User: A glutamine on one strand of this DUF2283 domain-containing protein meets two loops of an antibody Fv at once. How is the interface built around it?

Target: MNDEIKNYEYEDDLDILYINNNPTKQKPISNLVAGNFVIDIGETGKVLGVEIDCASKIFNFPSEQLKNLQTAKVQVMKIGNMLTLGIIITTKMKEHSFQFAIQQESNQTNKIPIASC

Starting Fv: VH: QVQLVESGGGVVRPGRSLRLSCAASGFTFSKADMNWVRQAPGKGLEWVAYISDDGSTKYYRDSVKGRFTISRDDSKNTLYLQMNSLRTEDTAVYYCARAFGGTKTSGIYVAQMSVWGLGTTVTVSS VL: DIVMTQSPLSLSVTPGEPASISCRSSQSVRYKGIIALLDWYLQKPGHSPQLLIYLLSNRASGVPDRFSGSGSGTEYTLKISRVEAEDVGVYYCMQNVQTQPTFGQGTKLEIK

Co-folded model of the target and the binder:
Amino acid sequence: MNDEIKNYEYEDDLDILYINNNPTKQKPISNLVAGNFVIDIGETGKVLGVEIDCASKIFNFPSEQLKNLQTAKVQVMKIGNMLTLGIIITTKMKEHSFQFAIQQESNQTNKIPIASC
Amino acid sequence: QVQLVESGGGVVRPGRSLRLSCAASGFTFSKADMNWVRQAPGKGLEWVAYISDDGSTKYYRDSVKGRFTISRDDSKNTLYLQMNSLRTEDTAVYYCARAFGGTKTSGIYVAQMSVWGLGTTVTVSS
Amino acid sequence: DIVMTQSPLSLSVTPGEPASISCRSSQSVRYKGIIALLDWYLQKPGHSPQLLIYLLSNRASGVPDRFSGSGSGTEYTLKISRVEAEDVGVYYCMQNVQTQPTFGQGTKLEIK
């Protein structure tokens, strides 16, 4: 879990947030790219981590606060026909949660956040 | 055009039975999870019952369990609610609703009701 | 059962102004601690309910981007950035983390 001080990395020059969910340090074998999200997937289909490009815009959240998160958690699961990404971040003891429908396996319209930075 | 139309409502005395029907069109009914939701006069929404697309899983709110039976006939594209032992508190407009996306994965049931019927009124009074 | 409590119960808004509706749950609606199974519905006067927001923050098809959903702890918020006349109606939050979904009591939105 925390070989490092934190389980996340934020590159403020690039506005990229990475949330690590890989305490056993398993190597990724594939990834899933959806809009501004890159989901690293391990050997048994476990989600190892999530990269969020243009994170301050995706979250509508100041980049200065992303530099100083207290905690970051991520969950990816299939709910119905949707692959759902859940993110909880804590700033100054306030918890913020975000959820995105990432991928659908049907003809239904799926809105995946897309932002340019 | 996706459509759900309820029927079978009416005025009945306590202890009697009614069967509600919900006719579906414009989508593949056999692949849809379905719900009944009710709304008492001047009140909010209240979930009543759920049935899975293959009919193998059914759930009921506690206050109707044992009295109401949800069922489906995919050959007729029709959802049913058999309501027995009706009580005055069952008085409501009853809607059928199609669940968005299904919910069998991970053992949770997500009632994202993307399509709703027009409603049928049930009045239970003495 | 999880009780969903909405605030305010009634809201009167000048067209073009923002609106915010709160929904609080009596216990967590987050499956395994993270993903909130929380939806918002709108019932316009004389109409059936319609899905507005699903899974906390995802807009249903055809819902304008002036609608947004968010959450913190056990409190969930629906925001309308600029209210229009067509937004009039009763808004309901709903949890679906338990076998029995439960709705909030509703928030009526009116135009001043």
């Amino acid at each position: 879990m925390n070989d490092e001080i934190k389980n996340y990395e934020y590159e403020d020059d690039l506005d990229i947030l990475y949330i690590n969910n890989n305490p056993t340090k398993q190597k990724p074998i594939s990834n899933l790219v959806a809009g501004n999200f890159v989901i690293d997937i391990g050997e048994t289909g476990k989600v190892l981590g999530v990269e969020i490009d243009c994170a301050s815009k995706i979250f509508n959240f100041p980049s200065e606060q992303l530099k100083n998160l207290q905690t970051a958690k991520v969950q990816v699961m299939k709910i119905g026909n949707m692959l759902t990404l859940g993110i909880i971040i804590t700033t100054k003891m306030k918890e913020h949660s975000f959820q995105f429908a990432i991928q659908q396996e049907s003809n239904q319209t799926n809105k995946i956040p897309i932002a340019s930075c | 055009q996706v459509q759900l139309v309820e029927s079978g409502g009416g005025v009945v005395r306590p202890g009697r039975s009614l069967r509600l029907s919900c006719a579906a069109s414009g989508f593949t009914f056999s692949k849809a999870d379905m719900n009944w939701v009710r709304q008492a006069p001047g009140k909010g929404l209240e979930w009543v019952a759920y049935i899975s697309d293959d009919g193998s899983t059914k759930y009921y709110r506690d206050s109707v369990k044992g009295r109401f039976t949800i069922s489906r006939d995919d050959s007729k594209n029709t959802l049913y609610l058999q309501m027995n032992s009706l009580r005055t508190e069952d008085t409501a407009v009853y809607y059928c609703a199609r669940a968005f996306g299904g919910t069998k994965t991970s053992g949770i049931y997500v009632a994202q009701m993307s399509v709703w019927g027009l409603g049928t009124t049930v009045t239970v009074s003495s | 059962d999880i009780v969903m409590t909405q605030s305010p119960l009634s809201l009167s808004v000048t067209p073009g102004e923002p609106a915010s509706i709160s929904c609080r749950s009596s216990q967590s609606v987050r499956y395994k601690g993270i993903i909130a199974l929380l939806d918002w519905y709108l019932q316009k006067p004389g109409h059936s309910p319609q899905l507005l927001i699903y899974l906390l923050s995802n807009r249903a098809s055809g819902v304008p981007d002036r609608f947004s959903g968010s959450g913190s702890g056990t409190e969930y918020t629906l925001k309308i950035s600029r209210v229009e006349a067509e937004d009039v109606g009763v808004y309901y939050c709903m949890q679906n983390v338990q076998t029995q979904p439960t709705f909030g009591q509703g928030t009526k939105l009116e135009i001043k």

Expert: That is target Gln99, which hydrogen-bonds with light Ala36, Leu55 and Ser57, numbering sequentially along each chain. Light CDR1 lies across target Gln75, Met77, Thr84, Gly86 and Ile88, while heavy CDR3 reaches target Ile79 and Met82. All structures and effects here are computational, with each outcome decided by a prediction rather than an experiment. Each variant is compared with its parent, the best design so far.

User: What happens with light Gly33Pro, Ile35Tyr and Leu37Ile?

Expert: Predicted affinity falls sharply, and no reliable pose emerges. In the parent, light Ile35 sits among target Gln75, Met77, Thr84, Gly86 and Gln99, while the other two only graze the target. Tyrosine may crowd that space, and proline may distort the loop. The starting design stays the parent.

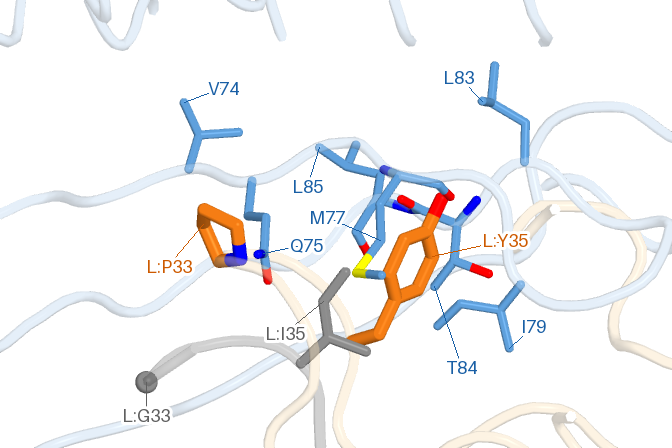
Light Ile35Tyr and Gly33Pro are overlaid on the parent's pose near target Gln75, Met77 and Thr84, with old side chains gray, new ones orange and target residues blue. Here and below, any dashes link polar atoms that lie close in one sampled model; a bond that most other predictions lack is treated as absent in the text.

User: And heavy Ser106Ala with light Ile35Thr and Tyr54Arg?

Expert: Computed binding goes far down, leaving the pose uncertain. Threonine offers less nonpolar surface than light Ile35, and arginine puts a charge where light Tyr54 rests on target Met82. Either could undermine hydrophobic packing.

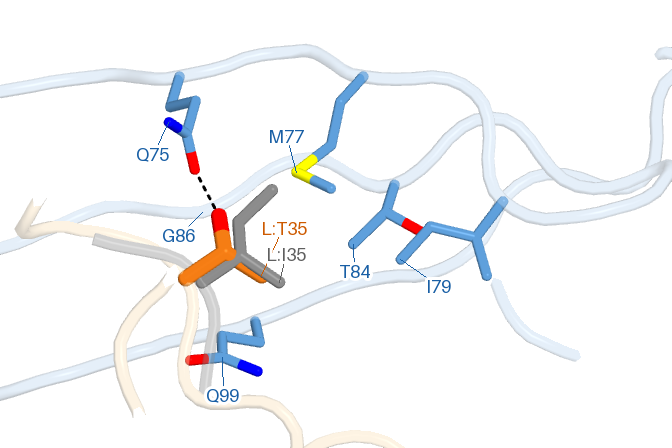
Light Ile35Thr is shown with target Met77, Thr84 and Gln99.

User: What about light Tyr31Arg and Leu55Val?

Expert: The modelled interaction gets much weaker. Light Tyr31 covers target Met77 in the parent, and light Leu55 reaches target Ile79 and Thr84. A charged residue and a shorter one may lose that cover, though there is no dependable pose to check.

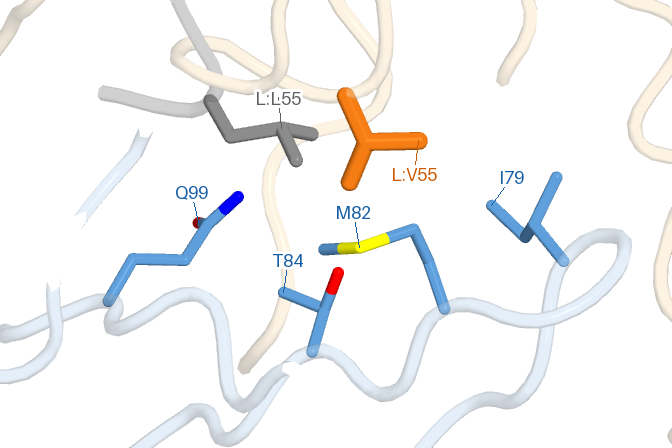
Light Leu55Val appears beside target Ile79, Met82 and Thr84.

User: How do heavy Gly101Asn and light Asn58Gln fare?

Expert: Predicted affinity holds about level, so neither is kept. Heavy Asn101 gains a backbone hydrogen bond to target Asn81. Light Gln58 still lies against target Phe100 and Ala101, but its hydrogen bond moves from the target backbone at Ala101 to Gln99. Either amide seems acceptable there.

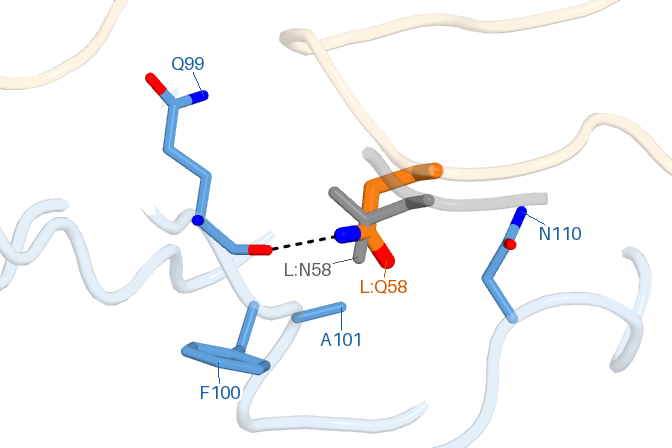
Light Asn58Gln is drawn with target Gln99, Phe100 and Ala101.

User: What do light Gly33Pro, Leu55Ile and Asn58Asp do?

Expert: They send computed binding steeply down, with no trustworthy pose. Aspartate lacks the amide donor that light Asn58 can offer the backbone of target Ala101. Proline's rigidity or isoleucine's branching near the backbone could also be responsible.

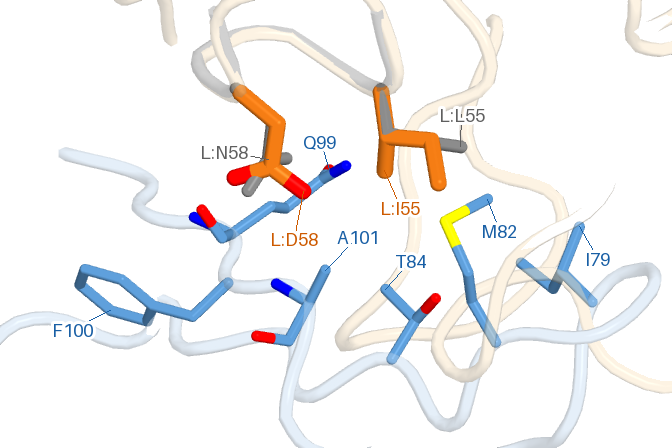
Light Leu55Ile and Asn58Asp are overlaid on the parent's pose near target Thr84, Gln99 and Ala101.

User: And light Ile35Val, Leu55Phe and Leu56Asp?

Expert: Predicted affinity falls a long way, and the Fv cannot be placed reliably. All three original residues contact target Gln99, so shrinking one, enlarging another and charging the third plausibly spoils the fit around it.

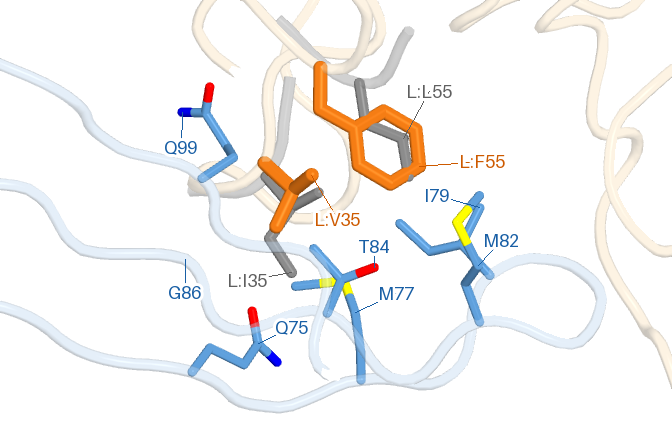
Light Ile35Val and Leu55Phe appear with target Met77, Ile79 and Gln99.

User: What about light Arg30Leu with Asn58Trp?

Expert: The modelled interaction becomes far weaker, without a settled pose. Leucine cannot reproduce light Arg30's hydrogen bond to target Ser97, and tryptophan may be too bulky beside target Phe100 and Ala101.

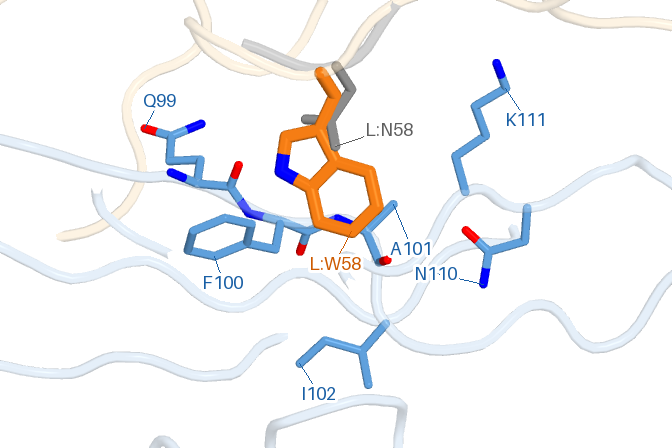
Light Asn58Trp is overlaid on the parent's pose beside target Phe100 and Ala101.

User: How does heavy Thr103Val do with light Ala36Thr and Leu56Ala?

Expert: Computed binding goes down. Light Thr36 keeps the backbone hydrogen bond to target Gln99, and heavy Val103 merely brushes the target. Light Ala56 loses leucine's contact with target Ser97 and Gln99, a plausible cost of shortening it. Light Arg30 also trades its bond to target Ser97 for a salt bridge with target Glu95.

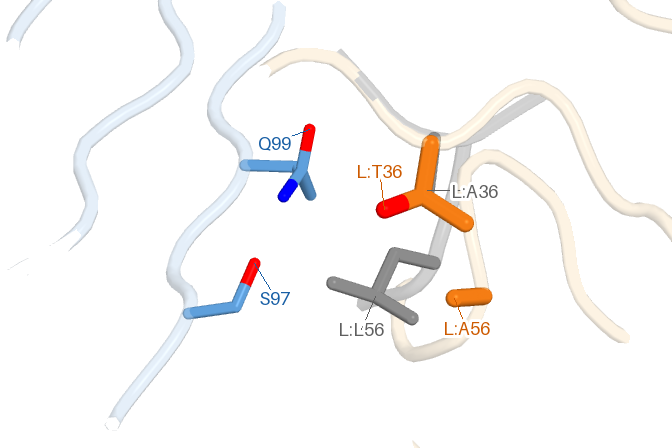
Light Ala36Thr and Leu56Ala are shown with target Ser97 and Gln99.

User: And heavy Val110Leu with light Ile34Val?

Expert: Predicted affinity rises sharply, and this variant becomes the parent. Heavy Leu110 stays against target Ile79. Light Val34 retains target Gln75, Gly86 and Ile88 and adds Lys73 and Ile87. Light Tyr31 and Lys32 now meet target Gln75, and light Ile35 reaches target Val76, although backbone hydrogen bonds to target Gln75 and Ser97 disappear. The smaller valine may let the loop settle closer, but neither substitution can be credited alone.

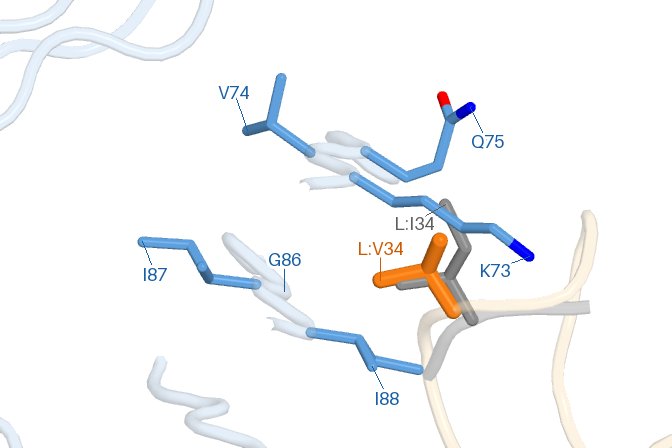
Light Ile34Val is drawn with target Lys73, Gln75, Ile87 and Ile88.

User: What happens with light Gly33Ala, Val34Trp and Leu55Ile?

Expert: The modelled interaction gets much weaker, and the pose is unresolved. Tryptophan probably overfills the space light Val34 occupies over target Gly86, though the other substitutions may contribute.

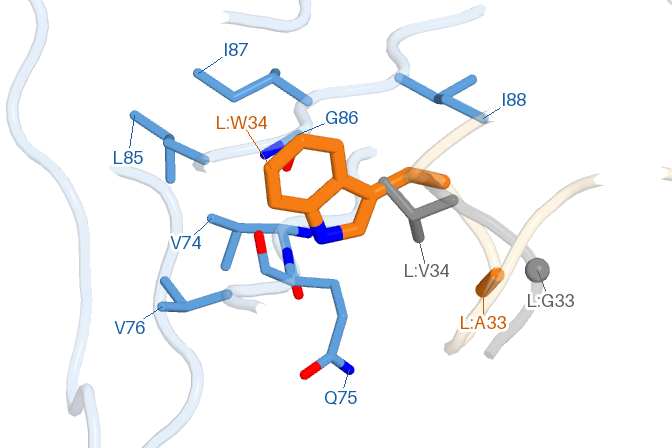
Light Val34Trp and Gly33Ala are overlaid on the parent's pose near target Gln75, Gly86 and Ile88.

User: What about heavy Phe100Leu with light Val34Leu and Leu55Val?

Expert: Predicted affinity falls. Light Leu34 picks up target Val74 but loses Gly86 and Ile87, while light Tyr31 and Lys32 stop packing against target Gln75, suggesting a less snug loop. Light Val55 shifts from target Met77 and Met82 to Ile79, which heavy Leu100 also reaches. New backbone hydrogen bonds apparently do not compensate.

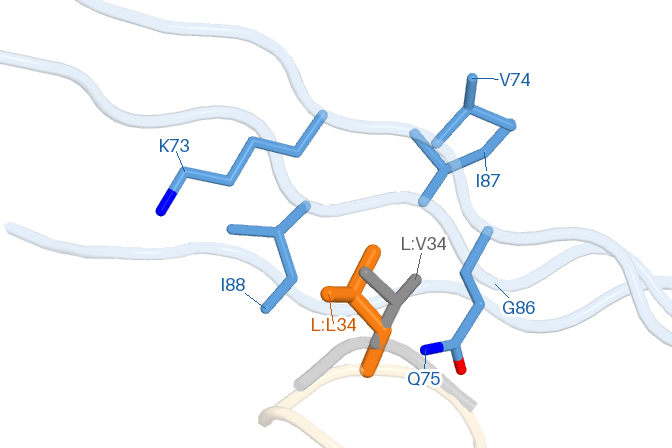
Light Val34Leu appears with target Val74, Gly86 and Ile87.

User: And light Tyr31Phe, Lys32Tyr and Leu55Gln?

Expert: Computed binding goes down heavily, with no credible pose. The first two substitutions alter residues resting on target Gln75. The third puts a polar amide where leucine meets target Met77 and Met82, probably a poor match for methionines.

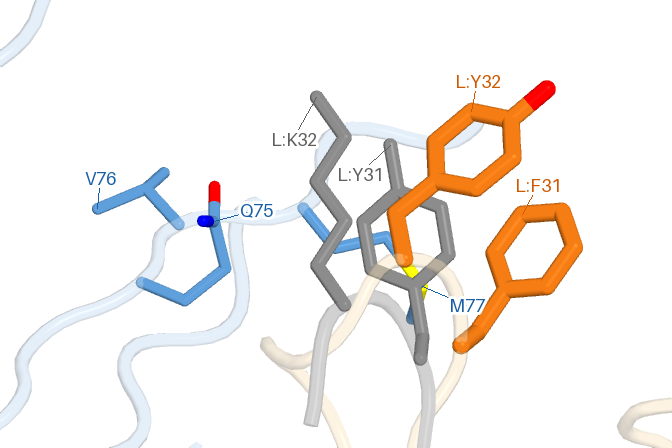
Light Tyr31Phe and Lys32Tyr are overlaid on the parent's pose by target Gln75, Val76 and Met77.

User: How do heavy Gly102Ile and light Gly33Glu fare?

Expert: The modelled interaction is essentially unchanged, and the parent stays. Heavy Ile102 makes fuller contact with target Ile79, while light Glu33 only skims target Lys73 and Ile88. Glycine therefore seems dispensable at both positions.

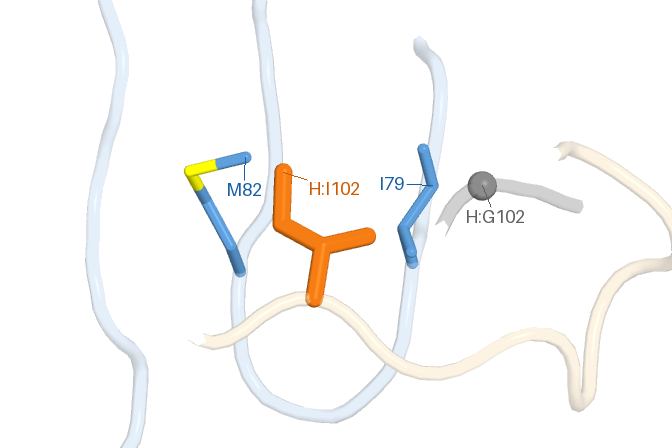
Heavy Gly102Ile is shown near target Ile79 and Met82, with the parent overlaid on the variant's pose.

User: What does heavy Thr103Arg do with light Ile35Leu and Leu37Phe?

Expert: Predicted affinity falls steeply. Heavy Arg103 loses threonine's contact with target Ile79, and light Phe37 moves from target Met77 to Ile79. Light Leu35 keeps most of its neighbours but loses target Val76, and light Tyr31 and Lys32 give up their packing against target Gln75. Both light substitutions remain hydrophobic, so shape may matter too.

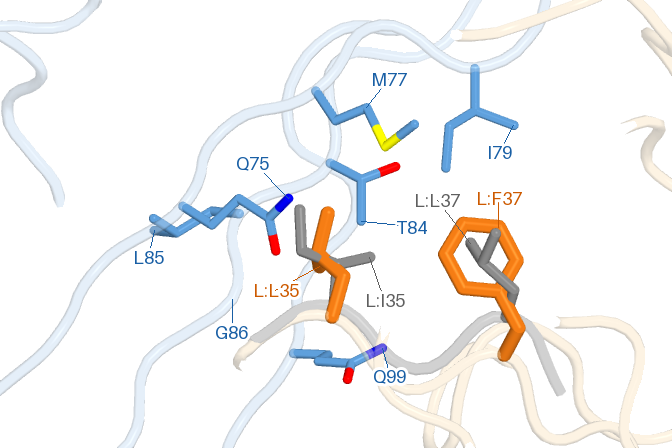
Light Ile35Leu and Leu37Phe are drawn with target Gln75, Met77 and Ile79.

User: And light Arg30Leu with Leu55Asn?

Expert: Computed binding goes far down, and no pose is convincing. In the parent, light Arg30 leans on target Ile88 and light Leu55 on target Met77 and Met82. Shorter replacements may miss those surfaces, and asparagine adds polarity at a nonpolar patch.

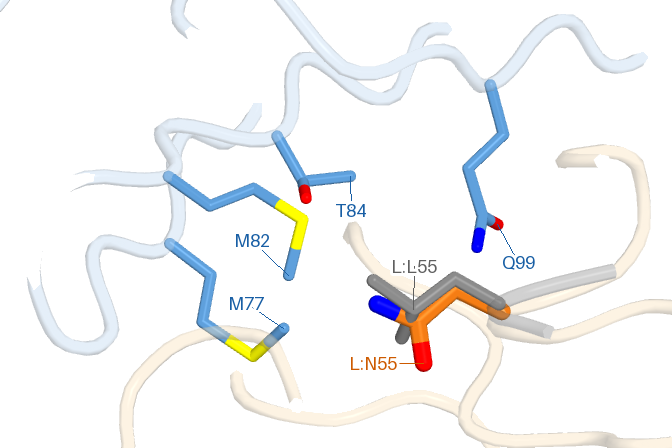
Light Leu55Asn is overlaid on the parent's pose near target Met77, Met82 and Gln99.

User: What about heavy Asp53Ser, Phe100Tyr and Ser106Asp?

Expert: The modelled interaction gets stronger, and all three are carried forward. Heavy Tyr100 rests against target Met82, whereas the parent's phenylalanine has no steady contact, though light Leu55 loses target Met77. Aromatic packing against methionine could explain the gain, but it is not tested alone. Heavy positions 53 and 106 lack steady contacts before and after, leaving any contribution unexplained.

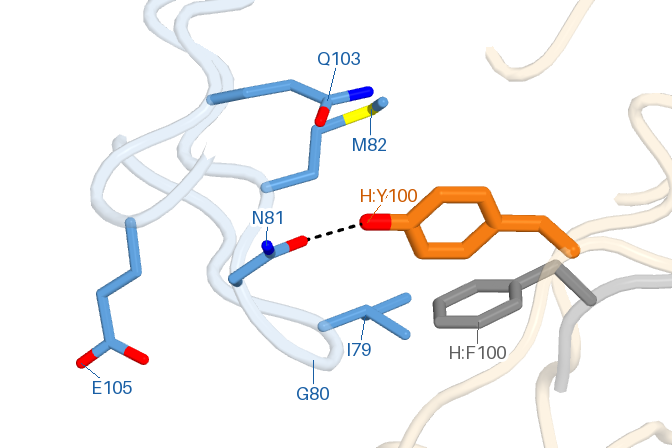
Heavy Phe100Tyr appears with target Ile79, Asn81 and Met82.

User: Which design comes out best overall?

Expert: It combines light Ile34Val with heavy Asp53Ser, Phe100Tyr, Ser106Asp and Val110Leu, and its predicted affinity is far above the starting design's.

Final Fv: VH: QVQLVESGGGVVRPGRSLRLSCAASGFTFSKADMNWVRQAPGKGLEWVAYISSDGSTKYYRDSVKGRFTISRDDSKNTLYLQMNSLRTEDTAVYYCARAYGGTKTDGIYLAQMSVWGLGTTVTVSS VL: DIVMTQSPLSLSVTPGEPASISCRSSQSVRYKGVIALLDWYLQKPGHSPQLLIYLLSNRASGVPDRFSGSGSGTEYTLKISRVEAEDVGVYYCMQNVQTQPTFGQGTKLEIK

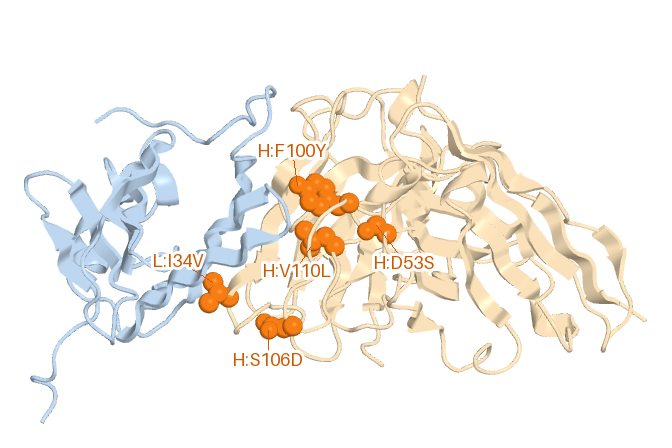
The whole final complex shows the target in pale blue, the binder in pale orange and side chains that differ from the start as orange spheres.

User: What does this target want from a binder?

Expert: The predictions favor closely fitted nonpolar side chains across its strands. That means a small valine at light 34 over target Gly86, isoleucine at light 35, and light Tyr31 and Leu37 on target Met77. Heavy Leu110 covers target Ile79, while the rings of heavy Tyr100 and light Tyr54 meet target Met82. They also favor keeping light Leu55 and Leu56, the hydrogen bonds around target Gln99, light Arg30 against target Ile88, and an amide at light 58 facing the target backbone.

Because substitutions come in groups, individual blame is an inference. Still, the predictions disfavor every variant replacing light Ile35 or Leu55, even conservatively, along with those carrying leucine or tryptophan at light 34, proline at light 33, or aspartate or tryptophan at light 58.